Researcher: The target is an SCP domain-containing protein from Mycolicibacterium.

Target sequence: MKTPIAAATAALAVVISAHPANADSNRLNSSVVQMVSIVQYKAGCRDKVRVHAQLQQAAQRHALNVRDDRALAGHIGSDGSTAQQRAAAAGYPGSVQETVAINPALAISSMELINMWYSHPEDLAVMRNCANTDIGVWSENSLDRTVVVAVYGSPPHDAASMPTGGGDSR

Starting minibinder: SMEEIMEKHMKWARQVLGDDNDVKKVDKLYKKYIKESGNTNPSGDELEDLFRKAVQKVMEESDAEEKKAQ

Structure prediction before any mutation:
């Protein structure tokens, strides 16, 4: 009835609970994308942000790296890579920006995550940047923390769409 | 609890939307969506989905109203 097993289970249940909210990493990733879209819409952005597989791959690489290397807390990987270099290695052709969250609990809701970034001016500026029309999000958990990486991409302009006649007049 | 989750969601709405009228509309629409779902004990995930839907609707309505007021 009052067993030590219940105490151990209660300790994990207190951190995660019997009904862990937002513990599904695919759901957390999807929810973060939706919440970034809301932040961009409020900022006046007209295009809906799109999930991009190459940015997801770059986000995954860095999320795993930060999860496994506790000395890391920012944008630079253990191999010295930047977010731009990781995205390029994944094949993404545009420029990128990145937001990283490290939460000391086993779970974080998308709302709490977005509030963390919203409260930091550099991260807020990244989320509000309307040129960032592509996004990849990845979350990783360990026993004592959650790492979430979002990589935001601005696709390159197509030089062929430059006005041919406009060069004379503008 | 459900009340605690809803309060966290409304805190987020106040921070991100900033406009008291928009926040009141979100609160009203969020509660309406919860009632319409027919689920008397929704999960945190279900609440989050309904909340996001309410926020998106209110922001779309607010944008339309601003364009009319020009």
């Amino acid at each position: 009835m009052k067993t030590p097993i219940a105490a151990a289970t209660a300790a994990l249940a207190v951190v995660i609970s019997a009904h862990p909210a937002n513990a599904d990493s695919n759901r957390l990733n999807s929810s973060v994308v939706q919440m970034v879209s809301i932040v961009q819409y409020k900022a006046g952005c007209r295009d809906k942000v799109r999930v991009h597989a190459q940015l997801q791959q770059a986000a995954q690489r860095h999320a795993l790296n930060v999860r496994d290397d506790r000395a890391l807390a920012g944008h630079i990987g253990s191999d010295g890579s930047t977010a731009q270099q990781r995205a390029a290695a994944a094949g993404y052709p545009g420029s990128v920006q990145e937001t990283v969250a490290i939460n000391p609990a086993l779970a974080i809701s998308s709302m709490e995550l977005i509030n963390m970034w919203y409260s930091h001016p550099e991260d807020l500026a990244v989320m509000r940047n309307c040129a960032n029309t592509d996004i990849g999000v990845w979350s990783e958990n360990s026993l004592d923390r959650t790492v979430v990486v979002a990589v935001y991409g601005s696709p390159p302009h197509d030089a062929a769409s430059m006005p041919t006649g406009g060069g004379d007049s503008r | 609890s459900m009340e605690e989750i809803m309060e966290k969601h409304m805190k987020w709405a106040r921070q991100v939307l900033g406009d008291d009228n928009d926040v009141k509309k979100v609160d009203k629409l969020y509660k309406k969506y919860i009632k319409e779902s027919g689920n008397t004990n929704p999960s945190g995930d279900e609440l989050e989905d309904l909340f996001r839907k309410a926020v998106q609707k209110v922001m779309e309505e607010s944008d339309a109203e601003e364009k009319k007021a020009q």

Modeller: Every structure and outcome here reflects a computed view of the interface, and none is a laboratory measurement.

Researcher: The first design is R52Y, in the binder's third helix. The arginine lies against target S31, Q34 and M35, hydrogen bonds to S31 and Q34, and sits near target R27. How does tyrosine compare?

Modeller: It is strongly favored by the calculation and becomes the baseline. Y52 hydrogen bonds to the backbone of target S31 and rests on Q34, M35 and I38. The ring probably suits this partly hydrophobic patch, and it removes a positive charge near R27. Binder D63 also gains a salt bridge to target R46.

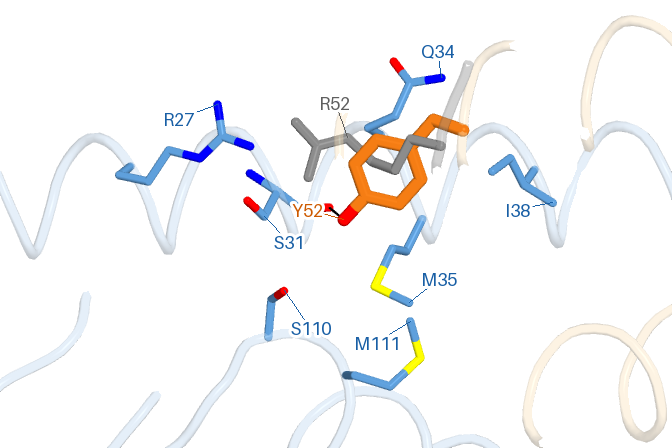
R52Y near target R27, S31, Q34, M35 and I38, with the old side chain gray, the new one orange and target residues blue. Throughout, dashed lines are the polar contacts of just the one model drawn; the description keeps to bonds found in a majority of the models.

Researcher: One turn back, binder E48 forms a salt bridge with target R27 and hydrogen bonds to S31 and S110. What does E48N do?

Modeller: The modelled interaction gets weaker, so E48 stays. Asparagine holds on to S110 alone, presumably lacking the charge for R27 and the reach for S31.

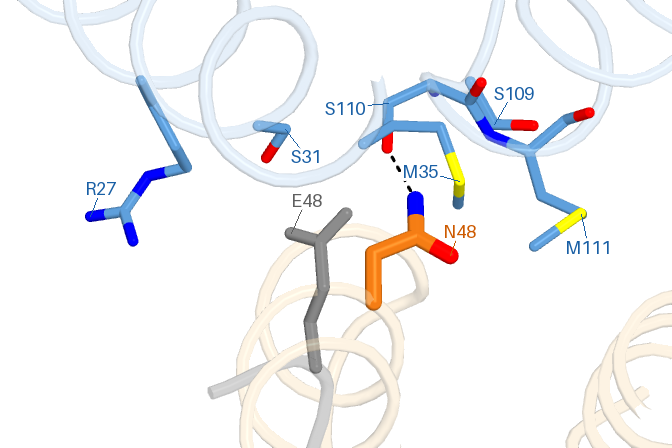
E48N beside target R27, S31 and S110.

Researcher: And M59D/Q70I? Binder M59 lies across target I38, Y41 and K42, while Q70, at the binder's tail, has no lasting contact.

Modeller: That scores far below the baseline, and no reliable binding arrangement emerges. Putting a short, charged side chain on a largely hydrophobic surface is a plausible cause, but the two mutations aren't separated.

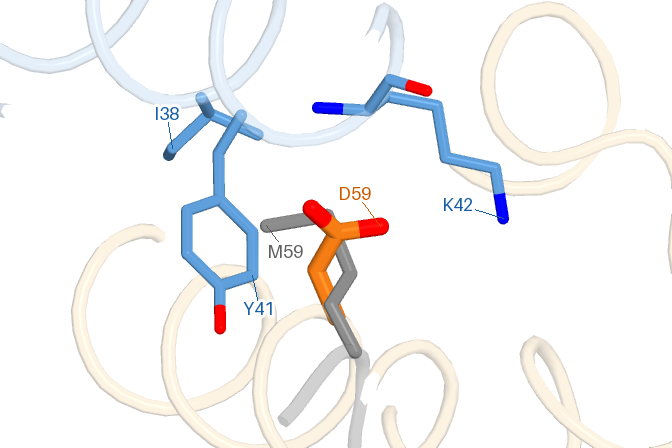
M59D with target I38, Y41 and K42.

Researcher: In the binder's first helix, K8 only grazes target M111. What about K8L?

Modeller: It is predicted to be harmless but no improvement, so K8 remains. Leucine merely brushes target S109, M111 and E112. Binder Q15 and Y52 pick up contacts while W12 loses target I114, and these shifts may cancel.

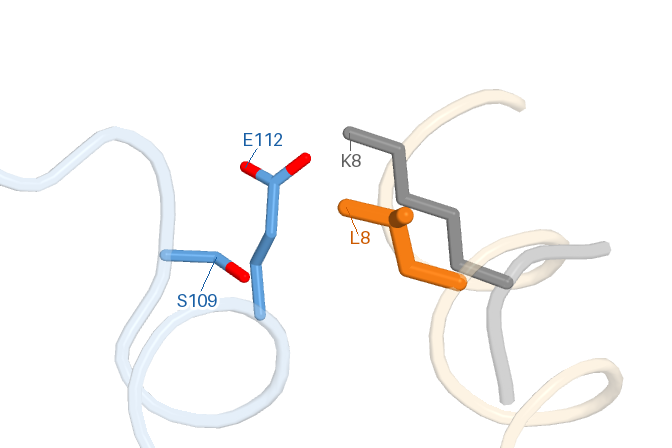
K8L near target S109 and E112.

Researcher: Q15N/Q56A shortens two binder glutamines. Q15 leans on target Y118, and Q56 lightly touches target I38 and Y41. What happens?

Modeller: The pair is heavily disfavored by the calculation and is dropped. The binder can't be placed with confidence. Shorter side chains may fail to reach the target, though either mutation could be responsible.

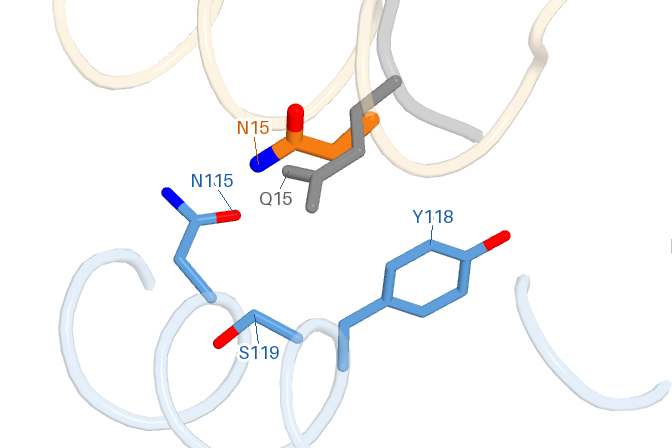
Q15N beside target N115 and Y118.

Researcher: How about W12H/E60W? Binder W12 nestles among target M35, I38, M111 and I114, and binder E60 skims Y41.

Modeller: This design is predicted to bind far worse, again without a dependable pose. Histidine is smaller and more polar than tryptophan and would probably fill that hydrophobic site poorly, but the bulk added at position 60 may also matter.

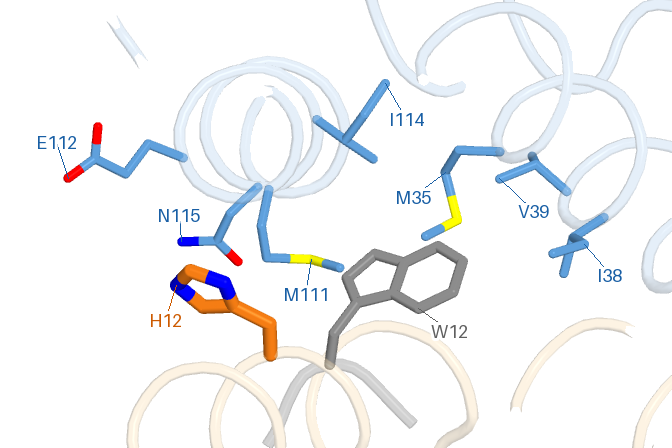
W12H among target M35, I38, M111 and I114.

Researcher: What if only binder E60 changes, as E60D, given its light touch on target Y41?

Modeller: The modelled interaction gets much weaker, and E60 is kept. Aspartate makes no consistent target contact, and binder D63 loses its salt bridge to target R46. Aspartate's poorer fit to helices could contribute, but the contacts hardly explain so large a drop.

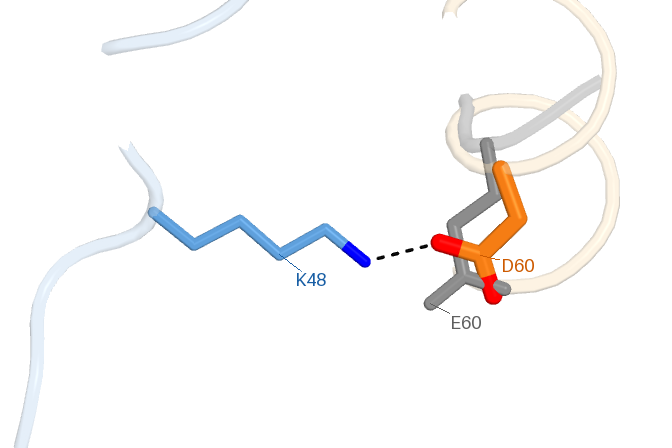
E60D with target K48, the old binder overlaid on the new pose.

Researcher: W12Y/Q15E alters the binder residues facing the target's M35, I38, M111 and I114 cluster and its Y118. How does it fare?

Modeller: It scores far below the baseline and is set aside. Y12 still meets target I38, M111 and I114, but trades packing against M35 for a hydrogen bond to its backbone. E15 stays on Y118 and adds a backbone hydrogen bond. I suspect the smaller ring at position 12, though this pair alone can't establish that.

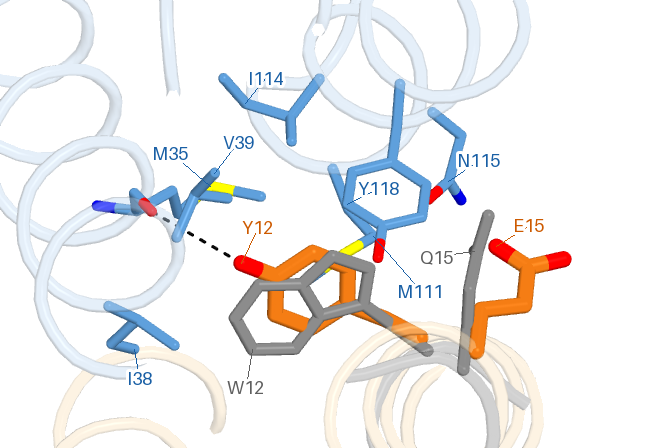
W12Y/Q15E with target M35, I38, M111, I114 and Y118.

Researcher: Take D63E/Q70I. Binder D63 pairs with target R46, and Q70 has no stable partner. What is the prediction?

Modeller: Together they are predicted to be very harmful, so neither is kept. Yet E63 retains the salt bridge and adds a hydrogen bond to target Y41, while I70 stays unengaged. The contacts don't account for the loss. Q70I has now appeared in two poor designs, but never alone.

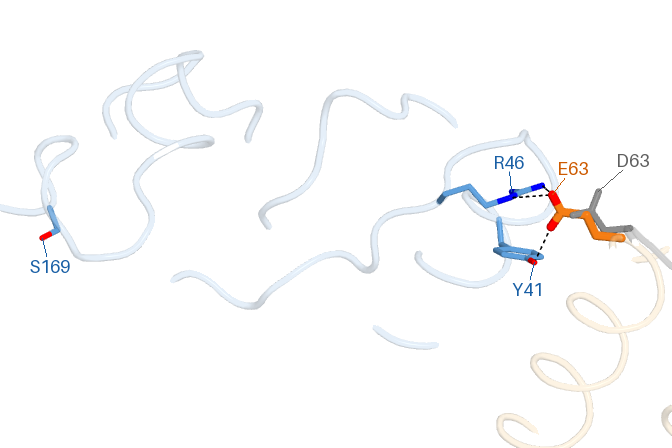
D63E near target Y41 and R46.

Researcher: What about Q15Y/Y52L? Binder Q15 rests on target Y118, while Y52 bonds to the S31 backbone and covers Q34, M35 and I38.

Modeller: It scores about level with the baseline, which stands. Y15 contacts target N115 and Y118. L52 keeps Q34 and M35 but gives up I38 and the hydrogen bond, and binder V16 loses target K42. An uncharged, hydrophobic side chain may be the main need at position 52, unless Y15 is offsetting a loss.

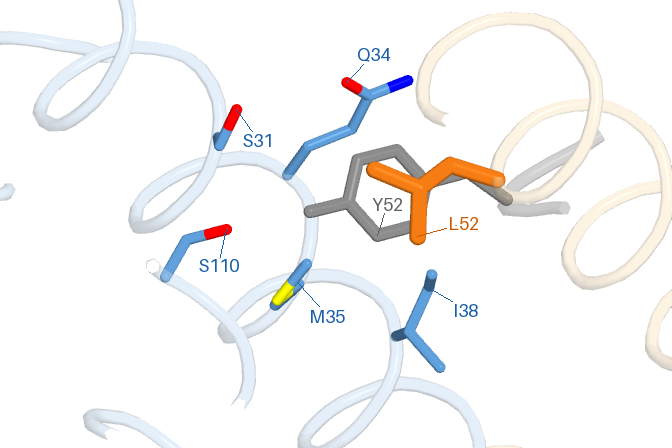
Y52L with target S31, Q34, M35 and I38.

Researcher: And Y52D, replacing the same tyrosine over target S31, Q34, M35 and I38?

Modeller: The calculation strongly disfavors it and finds no trustworthy pose, so Y52 stays. Aspartate would complement nearby target R27 in charge, but probably offers too little nonpolar surface for M35 and I38.

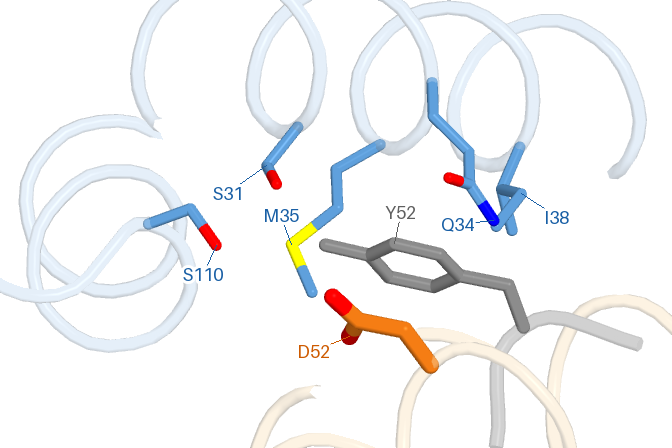
Y52D beside target S31, Q34, M35 and I38.

Researcher: In D20E/Q56W, D20 in the binder's second helix has no regular target contact, and Q56 just brushes target I38 and Y41. What comes of it?

Modeller: It is predicted to bind far better, and both mutations enter the baseline. W56 spreads over target S37, I38 and Y41 and hydrogen bonds to Q34, while binder L17 gains contact with target K42. E20 stays out of contact. The broad ring is the likelier source of the gain, though the mutations come together.

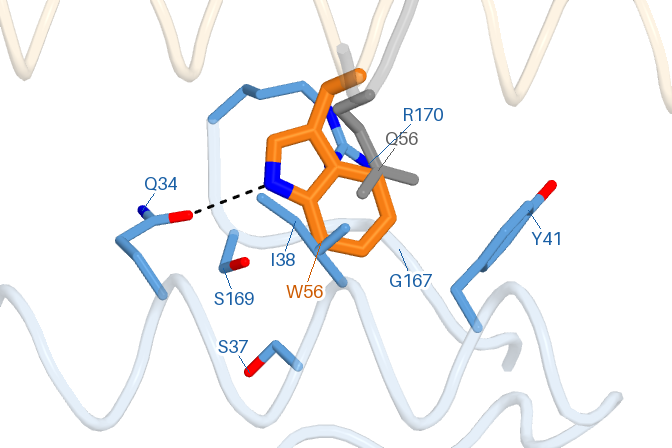
Q56W with target Q34, S37, I38 and Y41.

Researcher: In this baseline, binder Q15 makes a backbone hydrogen bond with target Y118, and V16 touches I38, V39 and Y118. What does Q15Y/V16I do?

Modeller: The modelled interaction is essentially unchanged, so the baseline holds. Y15 lies against target N115 and Y118, I16 keeps only Y118, and binder W12 gains a hydrogen bond to N115. The gains and losses may balance.

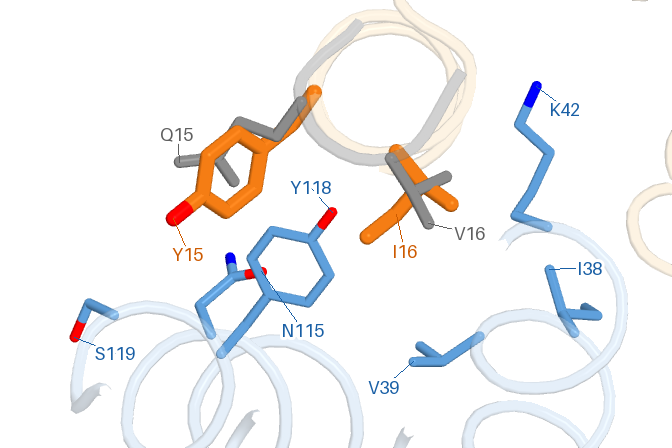
Q15Y/V16I near target I38, V39, N115 and Y118.

Researcher: What about W56R? The binder's tryptophan bonds to target Q34 and covers S37, I38 and Y41.

Modeller: That is predicted to be harmful, and W56 is retained. Arginine only skims target Q34 and I38. Binder L17 loses target K42, although E60 settles against Y41. Since E20 is still present, this supports a role for the tryptophan itself, probably through its broad, flat surface.

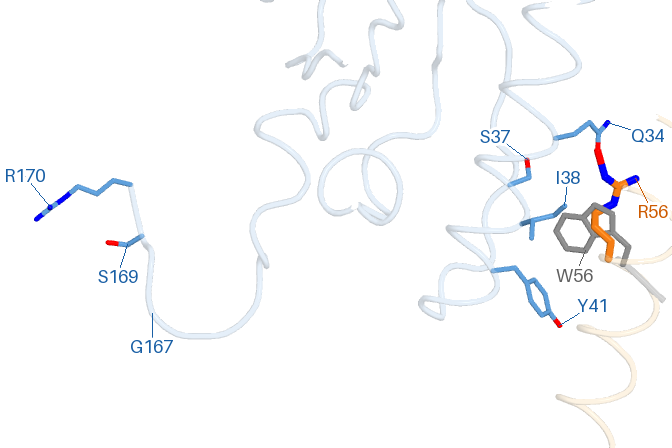
W56R with target Q34, S37, I38 and Y41.

Researcher: Binder V55 sits on target I38, and M59 spans I38, Y41 and K42. How does V55S/M59I compare?

Modeller: The modelled interaction weakens sharply, so neither carries forward. S55 scarcely reaches target I38, and I59 keeps Y41 and K42 but loses I38. Binder K8 and F51 gain contacts with target E112 and M111, apparently without compensating. Uncovering I38 is the likely cost, though each mutation's share is unknown.

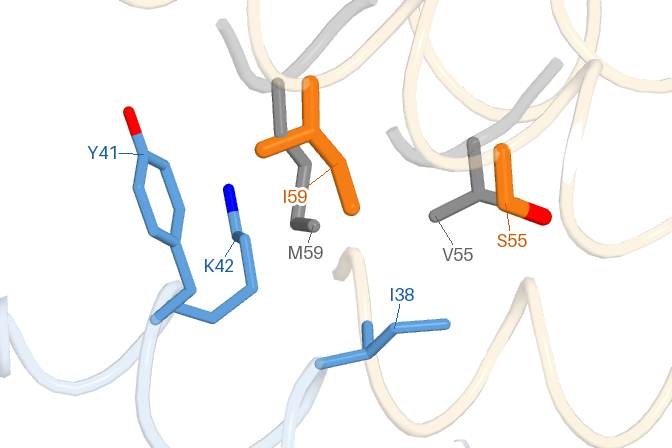
V55S/M59I with target I38, Y41 and K42.

Researcher: And Q15E alone, where the binder's glutamine has that backbone hydrogen bond with target Y118?

Modeller: It is predicted to be neutral, and Q15 stays. Glutamate keeps the same bond, perhaps because its shape is so similar. That points toward W12Y as the problem in W12Y/Q15E, although the baseline has since changed.

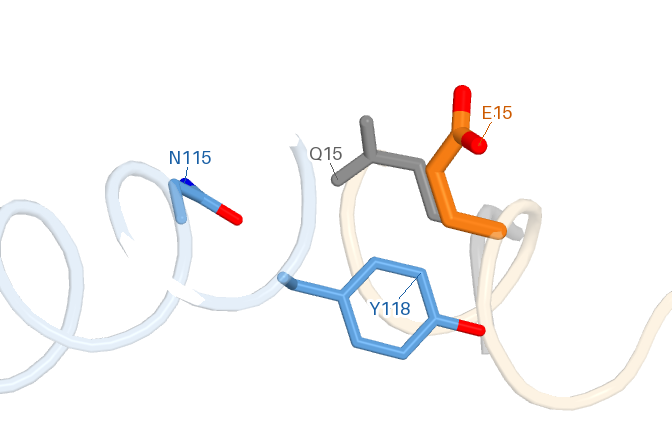
Q15E beside target N115 and Y118.

Researcher: Which design is best overall?

Modeller: R52Y/D20E/Q56W, which has a confidently modelled interface and is predicted to bind far better than the starting design.

Its sequence: SMEEIMEKHMKWARQVLGDENDVKKVDKLYKKYIKESGNTNPSGDELEDLFYKAVWKVMEESDAEEKKAQ

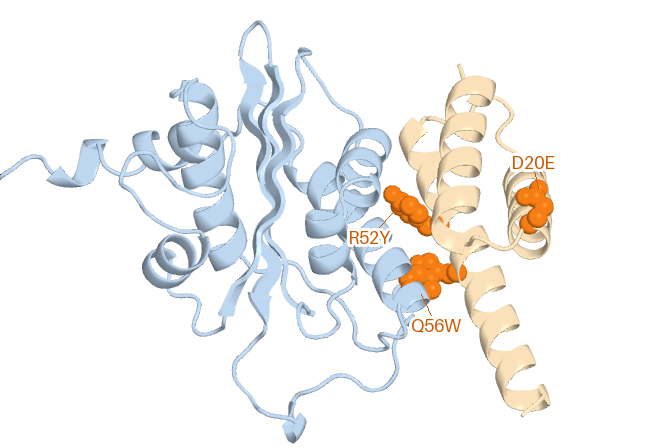
The whole final complex, with the target pale blue, the binder pale orange and side chains that differ from the start as orange spheres.

Researcher: What does this target want from a binder?

Modeller: The predictions favor hydrophobic coverage of target M35, I38, Y41 and M111 by the binder's first and third helices. They favor an uncharged, hydrophobic residue at binder position 52, tyrosine or possibly leucine, and tryptophan at 56, both able to lie along the target helix. W12, V55 and M59 appear to complete this core, though they are only ever changed in pairs of mutations.

Around the edge, the modelled interface uses acidic binder residues: D45, E48 and D49 against target R27, and D63 against R46. Positions 8 and 15 look more flexible, with leucine tolerated at 8 and glutamate or tyrosine at 15.

The predictions argue against charged residues at binder position 52, arginine at 56, and shortening E48 or E60. Smaller or more polar side chains in the core also look unfavorable, as they probably leave the target's hydrophobic surface uncovered.